Designing a minibinder against the lipoprotein carrier LolA

The target is LolA, the outer membrane lipoprotein carrier protein, from Oceanidesulfovibrio marinus; the sequence used may be only one domain of it. In bacteria, LolA ferries lipoproteins across the periplasm to the outer membrane. The binder is a 64-residue minibinder. Every structure and every binding outcome described here came from computer prediction, not from an experiment.

Target sequence: MVVAYESAERLSADFFVESCVLTENTIKGHVDLERPRRLRVEFGTPPQKVYMAGGEGQFEYFPNEGKAYRYRDDTSFRPAQAYEIFLGMRRYLAYLRPTAREELGNGLARVRLVPADSLPYVTEVLFDIEEESGWLRRAVVKDADGARLAVIELEGYRRGAQWPEGYFEPPSDARIYTPMVERDFLNTDR
Starting binder sequence: MLSKKQKRDKYFLAILKKYFGDDSEFDDLGLEVTLEEIKALDKLPGLDFQVFLVRIEVFFFLPR

The site on the target is largely greasy. Strand residues such as Phe15, Val17, Ile27, Val41 and Phe43 lie beside helix residues including Ile85, Phe86, Met89, Tyr92 and Tyr95, and a loop runs from Cys20 to Glu24. Charged groups, among them Glu24, Glu84, Arg91 and Asp143, are scattered around this surface. In the starting model, the binder's third helix supplied most of the contacts through Phe49, Phe52, Phe59, Phe60 and Phe61, while its first helix lay along the target's loops. This starting design was the first baseline.

1. The first candidate carried tyrosine in place of Asp9, tyrosine in place of Phe61 and glutamine in place of Arg64. Asp9, on helix 1, only grazed the target's Cys20, Val21 and Leu22. Phe61, on helix 3, sat against Val17, Ser19, Asn25, Thr26 and Ile27, and Arg64, in the end loop, lay near the like-charged Arg183. Introduced into the baseline, the set was predicted to produce essentially no net change in binding, so the baseline stayed. Tyr61 kept most of its neighbors and hydrogen-bonded to the backbone of Val17 and Asn25, while Gln64 bonded to Arg78. Tyrosine is still a large aromatic, which may be why it was tolerated here.

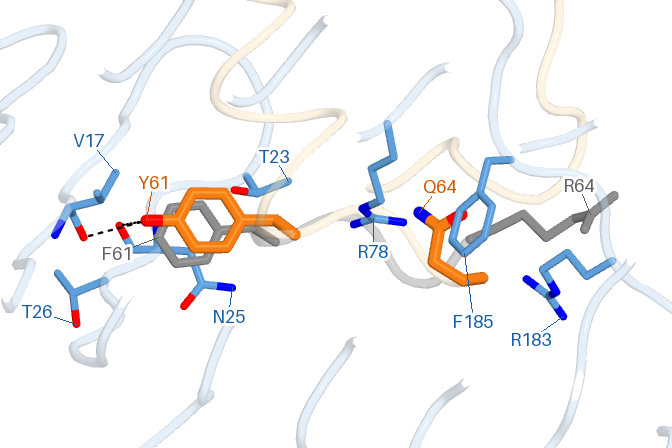
Tyrosine in place of Phe61 and glutamine in place of Arg64, old side chains gray, new ones orange and target residues Val17, Thr23, Asn25, Thr26, Arg78, Arg183 and Phe185 blue. These views use one predicted model apiece and draw its polar contacts as dashes; the description keeps to bonds found in a majority of the models.

2. Next came arginine in place of Lys5, asparagine in place of Glu57 and arginine in place of Pro63. Lys5, on helix 1, lay against the target's Glu24. Glu57, on helix 3, hydrogen-bonded to Ser19 and Thr23 and touched Val21 and Leu22; Pro63 was only marginally near Arg78. Note: the trio was expected to leave the complex about unchanged, and the baseline stayed. Arg5 formed a salt bridge with Glu24, but the shorter Asn57 kept fewer contacts, bonding to Ser19 and the backbone of Val21. Arg63 found no lasting partner. The gain and the loss may have offset each other.

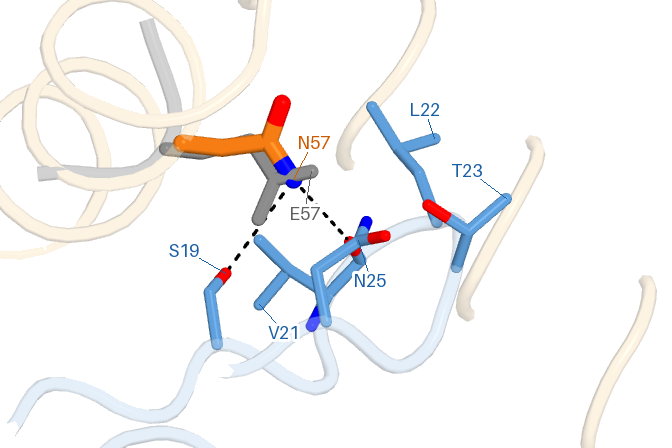
Asparagine in place of Glu57, with target residues Ser19, Val21, Leu22, Thr23 and Asn25.

3. This candidate had asparagine in place of Asp9, phenylalanine in place of Glu57 and lysine in place of Pro63, all tested against the same starting contacts. After these substitutions, the binder was predicted to hold on to the target about as tightly as the baseline did, and nothing was carried forward. Asn9 hydrogen-bonded to the backbone of Leu22. Phe57 gave up its predecessor's hydrogen bonds but still rested on Ser19, Val21 and Leu22, and Lys63 touched nothing steadily. Position 57 probably borders both polar and greasy groups, so exchanging one kind of contact for the other may have cost little.

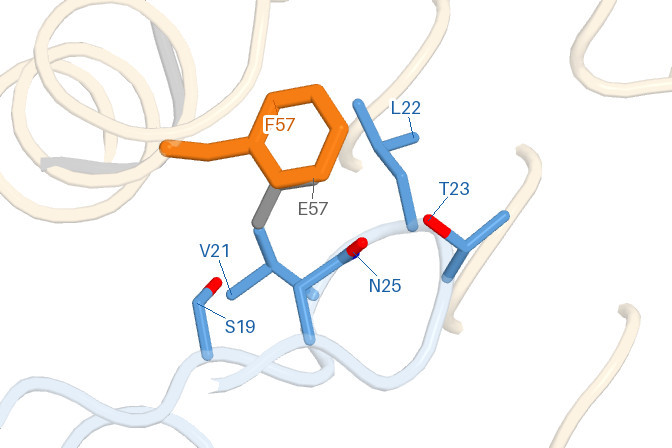
Phenylalanine in place of Glu57, with target residues Ser19, Val21, Leu22, Thr23 and Asn25.

4. Here asparagine in place of Asp9 was combined with glutamate in place of Asp48 and arginine in place of Glu57. Asp48, on helix 3, made a salt bridge with the target's Arg91 and contacted Tyr92 and Tyr95. The predicted binding call for this candidate was a gain, and all three substitutions entered the new baseline. Glu48 preserved the contacts of Asp48. Arg57 bonded to Thr23, Asn25 and the backbone of Val21, and Asn9 again bonded to the backbone of Leu22. The long, polar arginine may suit this edge of the site, but the three changes were not separated.

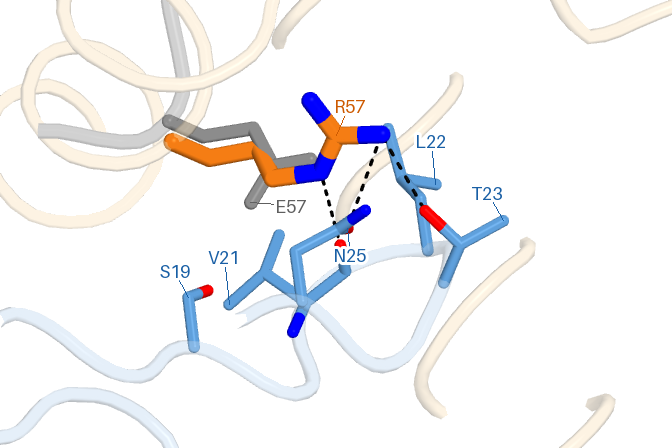
Arginine in place of Glu57, with target residues Ser19, Val21, Leu22, Thr23 and Asn25.

5. The substitutions were glutamate in place of Lys7, threonine in place of Asp23 and phenylalanine in place of Arg55. Lys7, on helix 1, was only loosely near Tyr121, and Asp23, in a loop, touched nothing. Arg55, on helix 3, lay along Gln81 and formed a salt bridge with Glu84. Within the binder, these changes were predicted to leave its affinity for the target about the same, so the baseline stood. Phe55 lost the charge pairing but gained Phe77, Ala82, Ile85 and Phe185, greasy contacts that may have compensated.

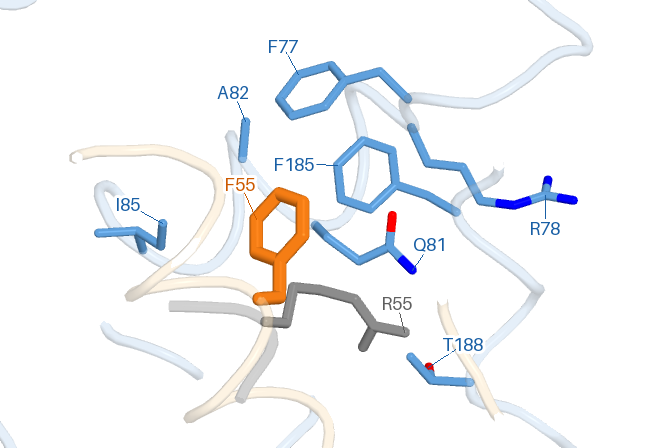
Phenylalanine in place of Arg55, with target residues Phe77, Arg78, Gln81, Ala82, Ile85, Phe185 and Thr188.

6. This candidate restored aspartate in place of Asn9, and added aspartate in place of Glu32 and lysine in place of Pro63. Asn9 touched Leu22 and bonded to its backbone; Glu32, in a loop, made no contact, and Pro63 was at most near Arg183. Introduced into the baseline, the set was predicted to produce roughly no net change in binding, and the baseline stayed. Asp9 kept its place against Leu22 without the hydrogen bond, while Asp32 and Lys63 had no steady contacts. That bond at position 9 therefore probably contributes little.

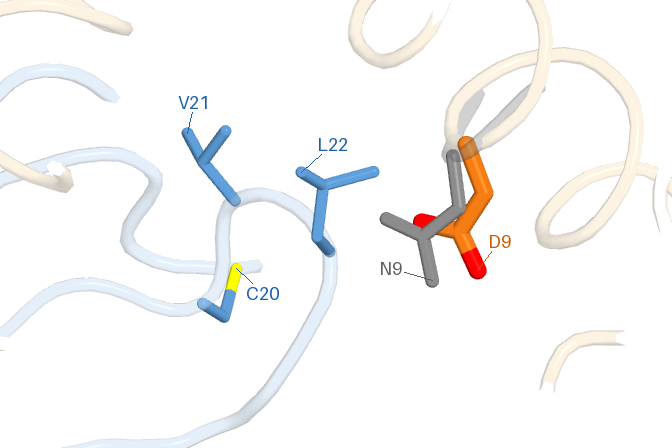
Aspartate in place of Asn9, with target residues Cys20, Val21 and Leu22.

7. Three helix 3 positions changed together: leucine in place of Glu48, isoleucine in place of Leu53 and tyrosine in place of Arg55. Glu48 held Arg91, Tyr92 and Tyr95, Leu53 touched Val141, and Arg55 engaged Gln81 and Glu84. Note: this set was expected to weaken the complex severely, and it was dropped. The modelled binder moved to a different placement, where none of the new residues kept a steady contact. Removing both charged groups may have cost the helix its anchoring, though the changes cannot be judged separately.

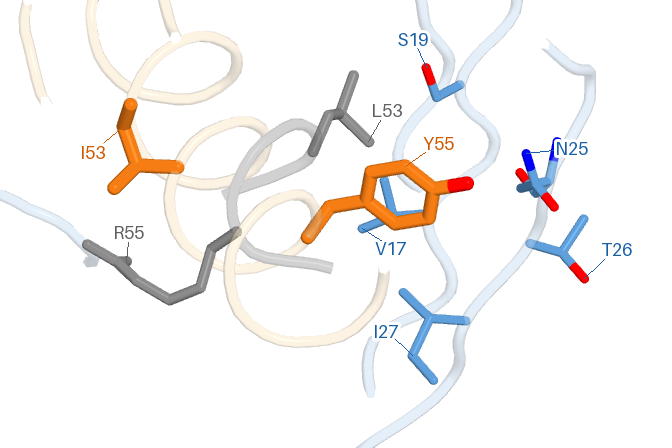
Tyrosine in place of Arg55 and isoleucine in place of Leu53, the old binder laid onto the new pose, with target residues Val17, Ser19, Asn25, Thr26 and Ile27.

8. The next substitutions were asparagine in place of Leu29, histidine in place of Phe52 and methionine in place of Phe61. Leu29, in a loop, touched Leu22. Phe52 sat among Glu84, Ile85, Met89 and Tyr92, and Phe61 among Val17, Asn25, Thr26 and Ile27. After these changes, the binder was predicted to hold on to the target far more loosely than the baseline did, and the baseline stayed. The model could not settle on a reliable placement, so no new contacts can be described. Less greasy side chains at 29 and 52 are a plausible cause.

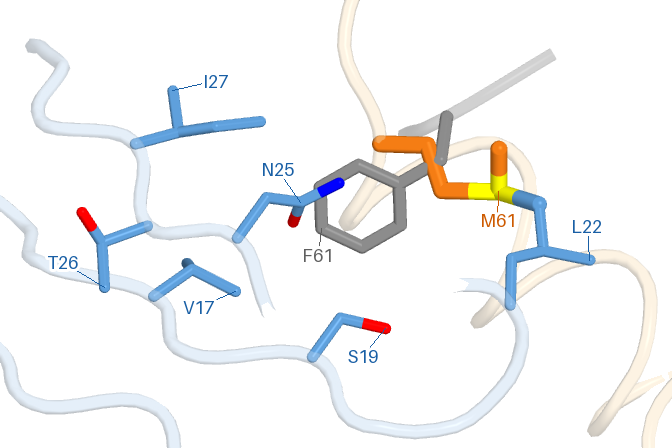
Methionine in place of Phe61, with target residues Val17, Ser19, Leu22, Asn25, Thr26 and Ile27.

9. Serine in place of Pro45, alanine in place of Glu48 and glutamate in place of Phe60 came next. Pro45, in a loop, touched Ser118, and Glu48 held Arg91 and the two tyrosines. Phe60, on helix 3, was surrounded by Phe15, Val17, Ile27, Phe43, Ile85 and Phe86. The predicted binding call for this candidate was a large loss, and the baseline was kept. Again, the binder had no dependable modelled position. A negative charge among so many greasy residues is the likeliest problem, although losing Glu48 may also have hurt.

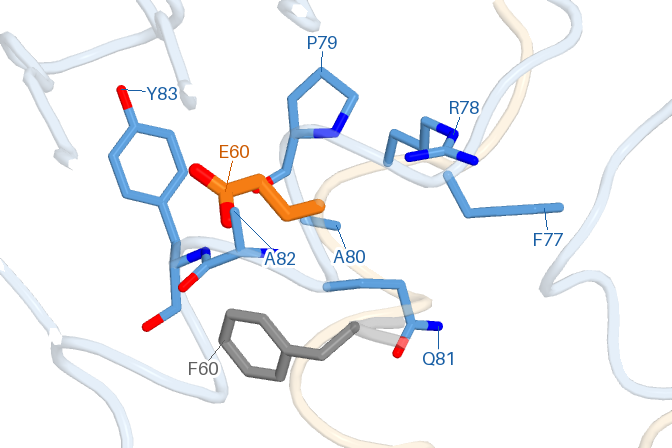
Glutamate in place of Phe60, the variant laid onto the earlier design's pose, with target residues Phe77, Arg78, Pro79, Ala80, Gln81, Ala82 and Tyr83.

10. This candidate had glutamate in place of Lys7, tyrosine in place of Leu16 and valine in place of Leu44. Lys7 and Leu16, both on helix 1, were only loosely near Tyr121 and Leu22, and Leu44, in a loop, had no steady contact. Within the binder, these changes were predicted to increase its affinity for the target, and all three joined the baseline. Val44 now touched Pro120, while Glu7 and Tyr16 remained at the fringe. The contacts changed too little to explain the gain.

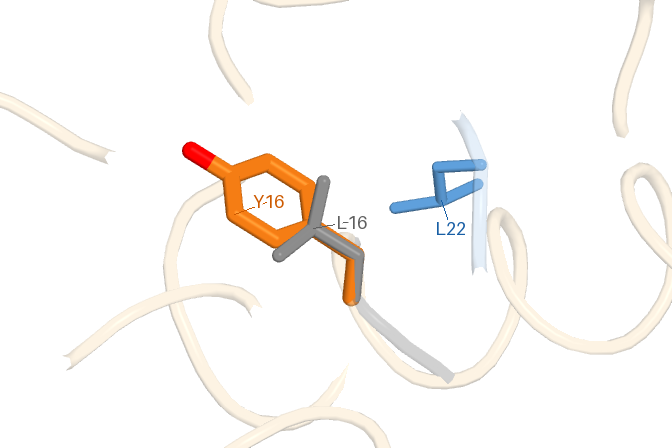
Tyrosine in place of Leu16, with target residue Leu22.

11. Glutamine in place of Glu48, histidine in place of Arg55 and tyrosine in place of Phe61 were tried together. The old residues held Arg91 with Tyr92 and Tyr95, Gln81 with Glu84, and the strand patch around Val17 and Ile27, respectively. Introduced into the baseline, the set was predicted to produce a loss in binding, and it was discarded. Gln48 retained only Tyr95. His55 bonded to Gln81 and touched Phe185, and Tyr61 kept Asn25, with its backbone bonding to Lys49. Both salt bridges had gone, which probably contributed.

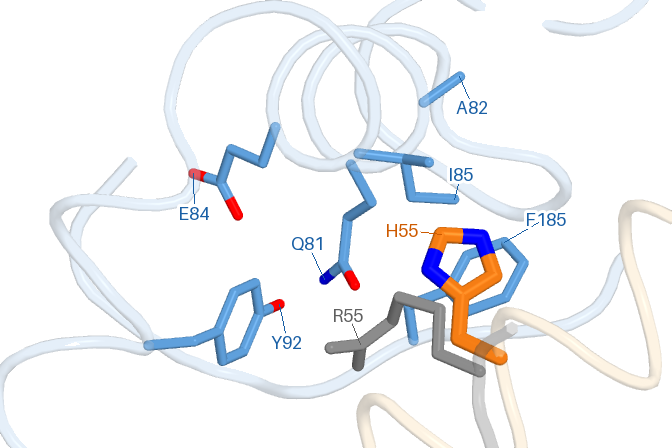
Histidine in place of Arg55, with target residues Gln81, Ala82, Glu84, Ile85, Tyr92 and Phe185.

12. The substitutions were phenylalanine in place of Leu13, tyrosine in place of Phe59 and histidine in place of Phe61. Leu13, on helix 1, touched Leu22; Phe59, on helix 3, sat among Val41, Phe43, Ala82 and Ile85; and Phe61 filled its usual strand patch. Note: the trio was expected to weaken the complex, and the baseline stayed. Phe13 still met Leu22. Tyr59 turned to Tyr51, Phe77, Arg78 and Gln81, and His61 kept only a backbone hydrogen bond to Lys49. More polar rings probably fit these greasy pockets poorly.

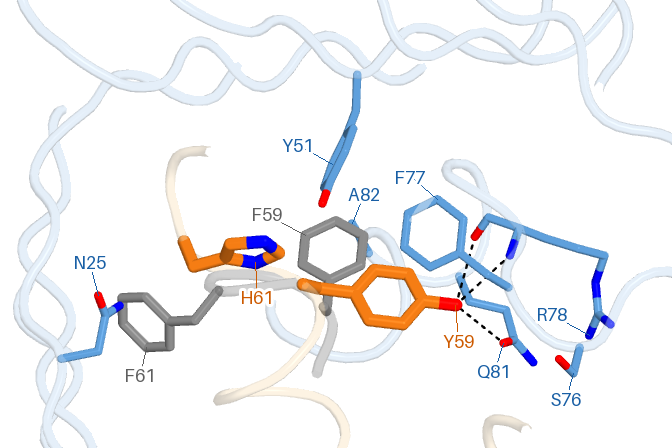
Tyrosine in place of Phe59 and histidine in place of Phe61, with target residues Asn25, Tyr51, Ser76, Phe77, Arg78, Gln81 and Ala82.

13. Leucine in place of Tyr19, leucine in place of Phe26 and methionine in place of Phe49 followed. Tyr19, on helix 1, was only near Arg190, and Phe26, in a loop, touched Leu22. Phe49, on helix 3, was enclosed by Tyr92, Tyr95, Leu96, Leu119, Val122 and Val141. After these changes, the binder was predicted to hold on to the target more loosely than the baseline did, so none was kept. Met49 retained only Tyr92 and Leu96, and Leu26 was just within reach of Leu22. The loss of aromatic surface is a reasonable explanation.

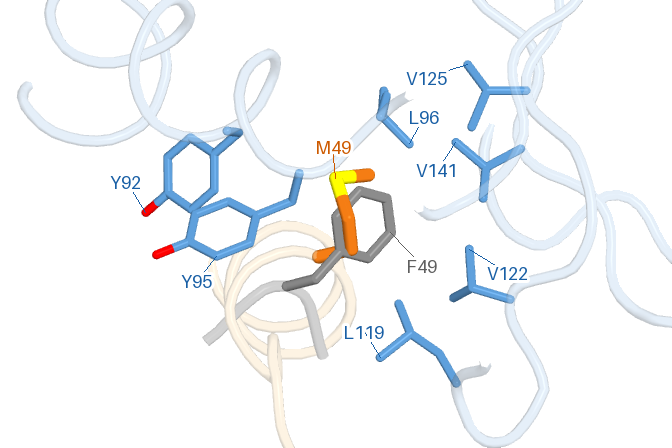
Methionine in place of Phe49, with target residues Tyr92, Tyr95, Leu96, Leu119, Val122, Val125 and Val141.

14. This candidate combined tryptophan in place of Glu48, leucine in place of Phe60 and serine in place of Phe61. Glu48 held Arg91 and the tyrosines, Phe60 filled the pocket from Phe15 to Phe86, and Phe61 covered Val17 and Ile27. The predicted binding call was a loss, and the baseline stayed. Trp48 kept only Tyr95. Leu60 shifted onto the patch that Phe61 had covered, and Ser61 touched nothing. Two large aromatics had been replaced by smaller side chains, probably leaving greasy surface poorly filled.

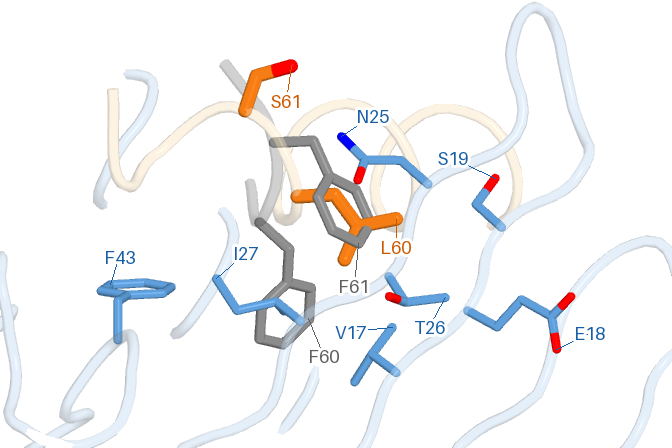
Leucine in place of Phe60 and serine in place of Phe61, with target residues Val17, Glu18, Ser19, Asn25, Thr26, Ile27 and Phe43.

15. Glutamine in place of Tyr19, methionine in place of Pro45 and isoleucine in place of Arg55 were introduced next. Tyr19 and Pro45 had only marginal contacts, with Arg190 and with Ser118 to Pro120, whereas Arg55 engaged Gln81 and Glu84. Within the binder, these changes were predicted to decrease its affinity for the target greatly, and they were rejected. The modelled placement shifted, Gln19 touched nothing, and Met45 and Ile55 were left with only faint contacts. Isoleucine cannot pair with Glu84, which may have played a part.

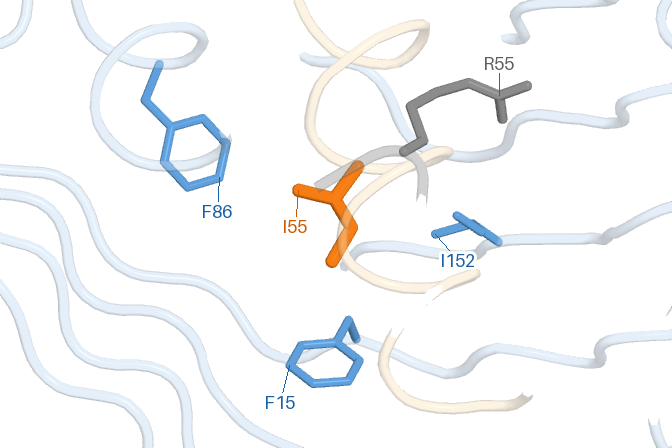
Isoleucine in place of Arg55, the old binder laid onto the new pose, with target residues Phe15, Phe86 and Ile152.

16. Here serine replaced Arg8, serine replaced Pro45 and tyrosine replaced Arg64. Arg8, on helix 1, formed a salt bridge with Asp143 and lay against Tyr121 and Leu149; Pro45 and Arg64 were only lightly engaged. Introduced into the baseline, the set was predicted to produce a loss in binding, and the baseline stayed. Ser8 kept only Tyr121, Ser45 bonded to Asp117, and Tyr64 met Phe62 and Tyr69. The new contacts evidently did not compensate, perhaps because the charge pairing with Asp143 was gone.

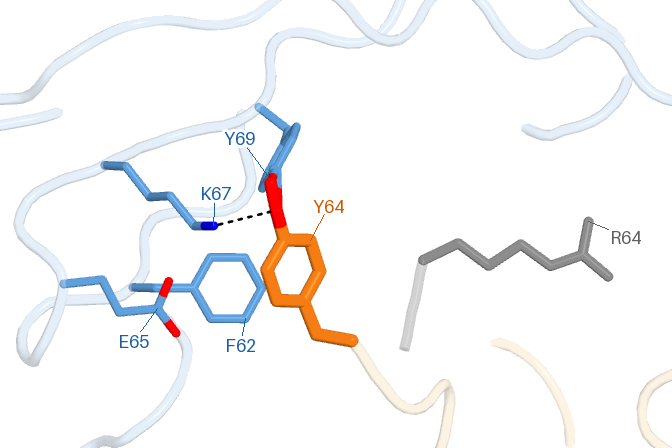
Tyrosine in place of Arg64, the old binder laid onto the new pose, with target residues Phe62, Glu65, Lys67 and Tyr69.

17. This candidate had glutamate in place of Leu13, phenylalanine in place of Leu53 and lysine in place of Arg55. Leu13 touched Leu22, Leu53 sat against Val141 and Leu149, and Arg55 held Gln81 and Glu84. Note: the set was expected to weaken the complex by a large margin, and it was not adopted. Lys55 preserved its predecessor's contacts, and Phe53 met Val122 and Val141, but Glu13 scarcely reached Leu22. An acidic group facing a greasy leucine is unfavorable, yet the contacts do not fully account for so large a drop.

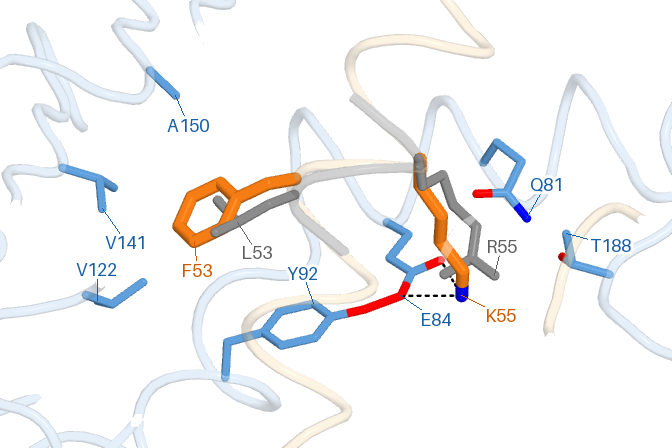
Lysine in place of Arg55 and phenylalanine in place of Leu53, with target residues Gln81, Glu84, Tyr92, Val122, Val141, Ala150 and Thr188.

The overall best was the candidate from trial 10, predicted to bind far better than the starting design. It carries Glu7, Asn9, Tyr16, Val44, Glu48 and Arg57.

Final binder sequence: MLSKKQERNKYFLAIYKKYFGDDSEFDDLGLEVTLEEIKALDKVPGLEFQVFLVRIRVFFFLPR

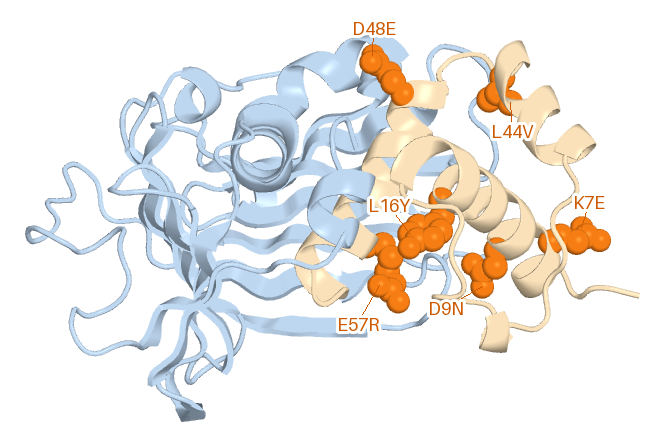
The whole final complex, target pale blue and binder pale orange, with the side chains that differ from the start shown as orange spheres.

What this target wants, as far as the predictions show, is a greasy, largely aromatic face on the binder's third helix, framed by a few well-placed charges. Phe49, Phe52, Phe59, Phe60 and Phe61 carry the core of the interface. The predictions favor keeping them: every candidate with a smaller or more polar side chain at one of these positions lost ground, apart from tyrosine at 61, which was neutral in one set and part of a losing set in another. All of these substitutions came in groups, so their individual costs are unknown.

Around that core, the predictions favor an acid at 48, facing Arg91 and the nearby tyrosines. Aspartate and glutamate both made these contacts, while leucine, alanine, glutamine and tryptophan appeared only in losing sets. Arginine at 57 was part of a gain and suits the polar edge near Thr23 and Asn25, but asparagine and phenylalanine there were neutral in their sets. Arg8 is worth keeping for Asp143, on the evidence of a single grouped trial.

Position 55 is less clear. Arginine pairs with Glu84, yet phenylalanine was tolerated, and a losing set with lysine retained the pairing. Asparagine at 9 seems optional, and changes at 63 had no visible effect. Above all, the predictions advise against placing acidic groups against the greasy surface, as at 60 and probably 13, and against trimming the aromatic residues that cover it.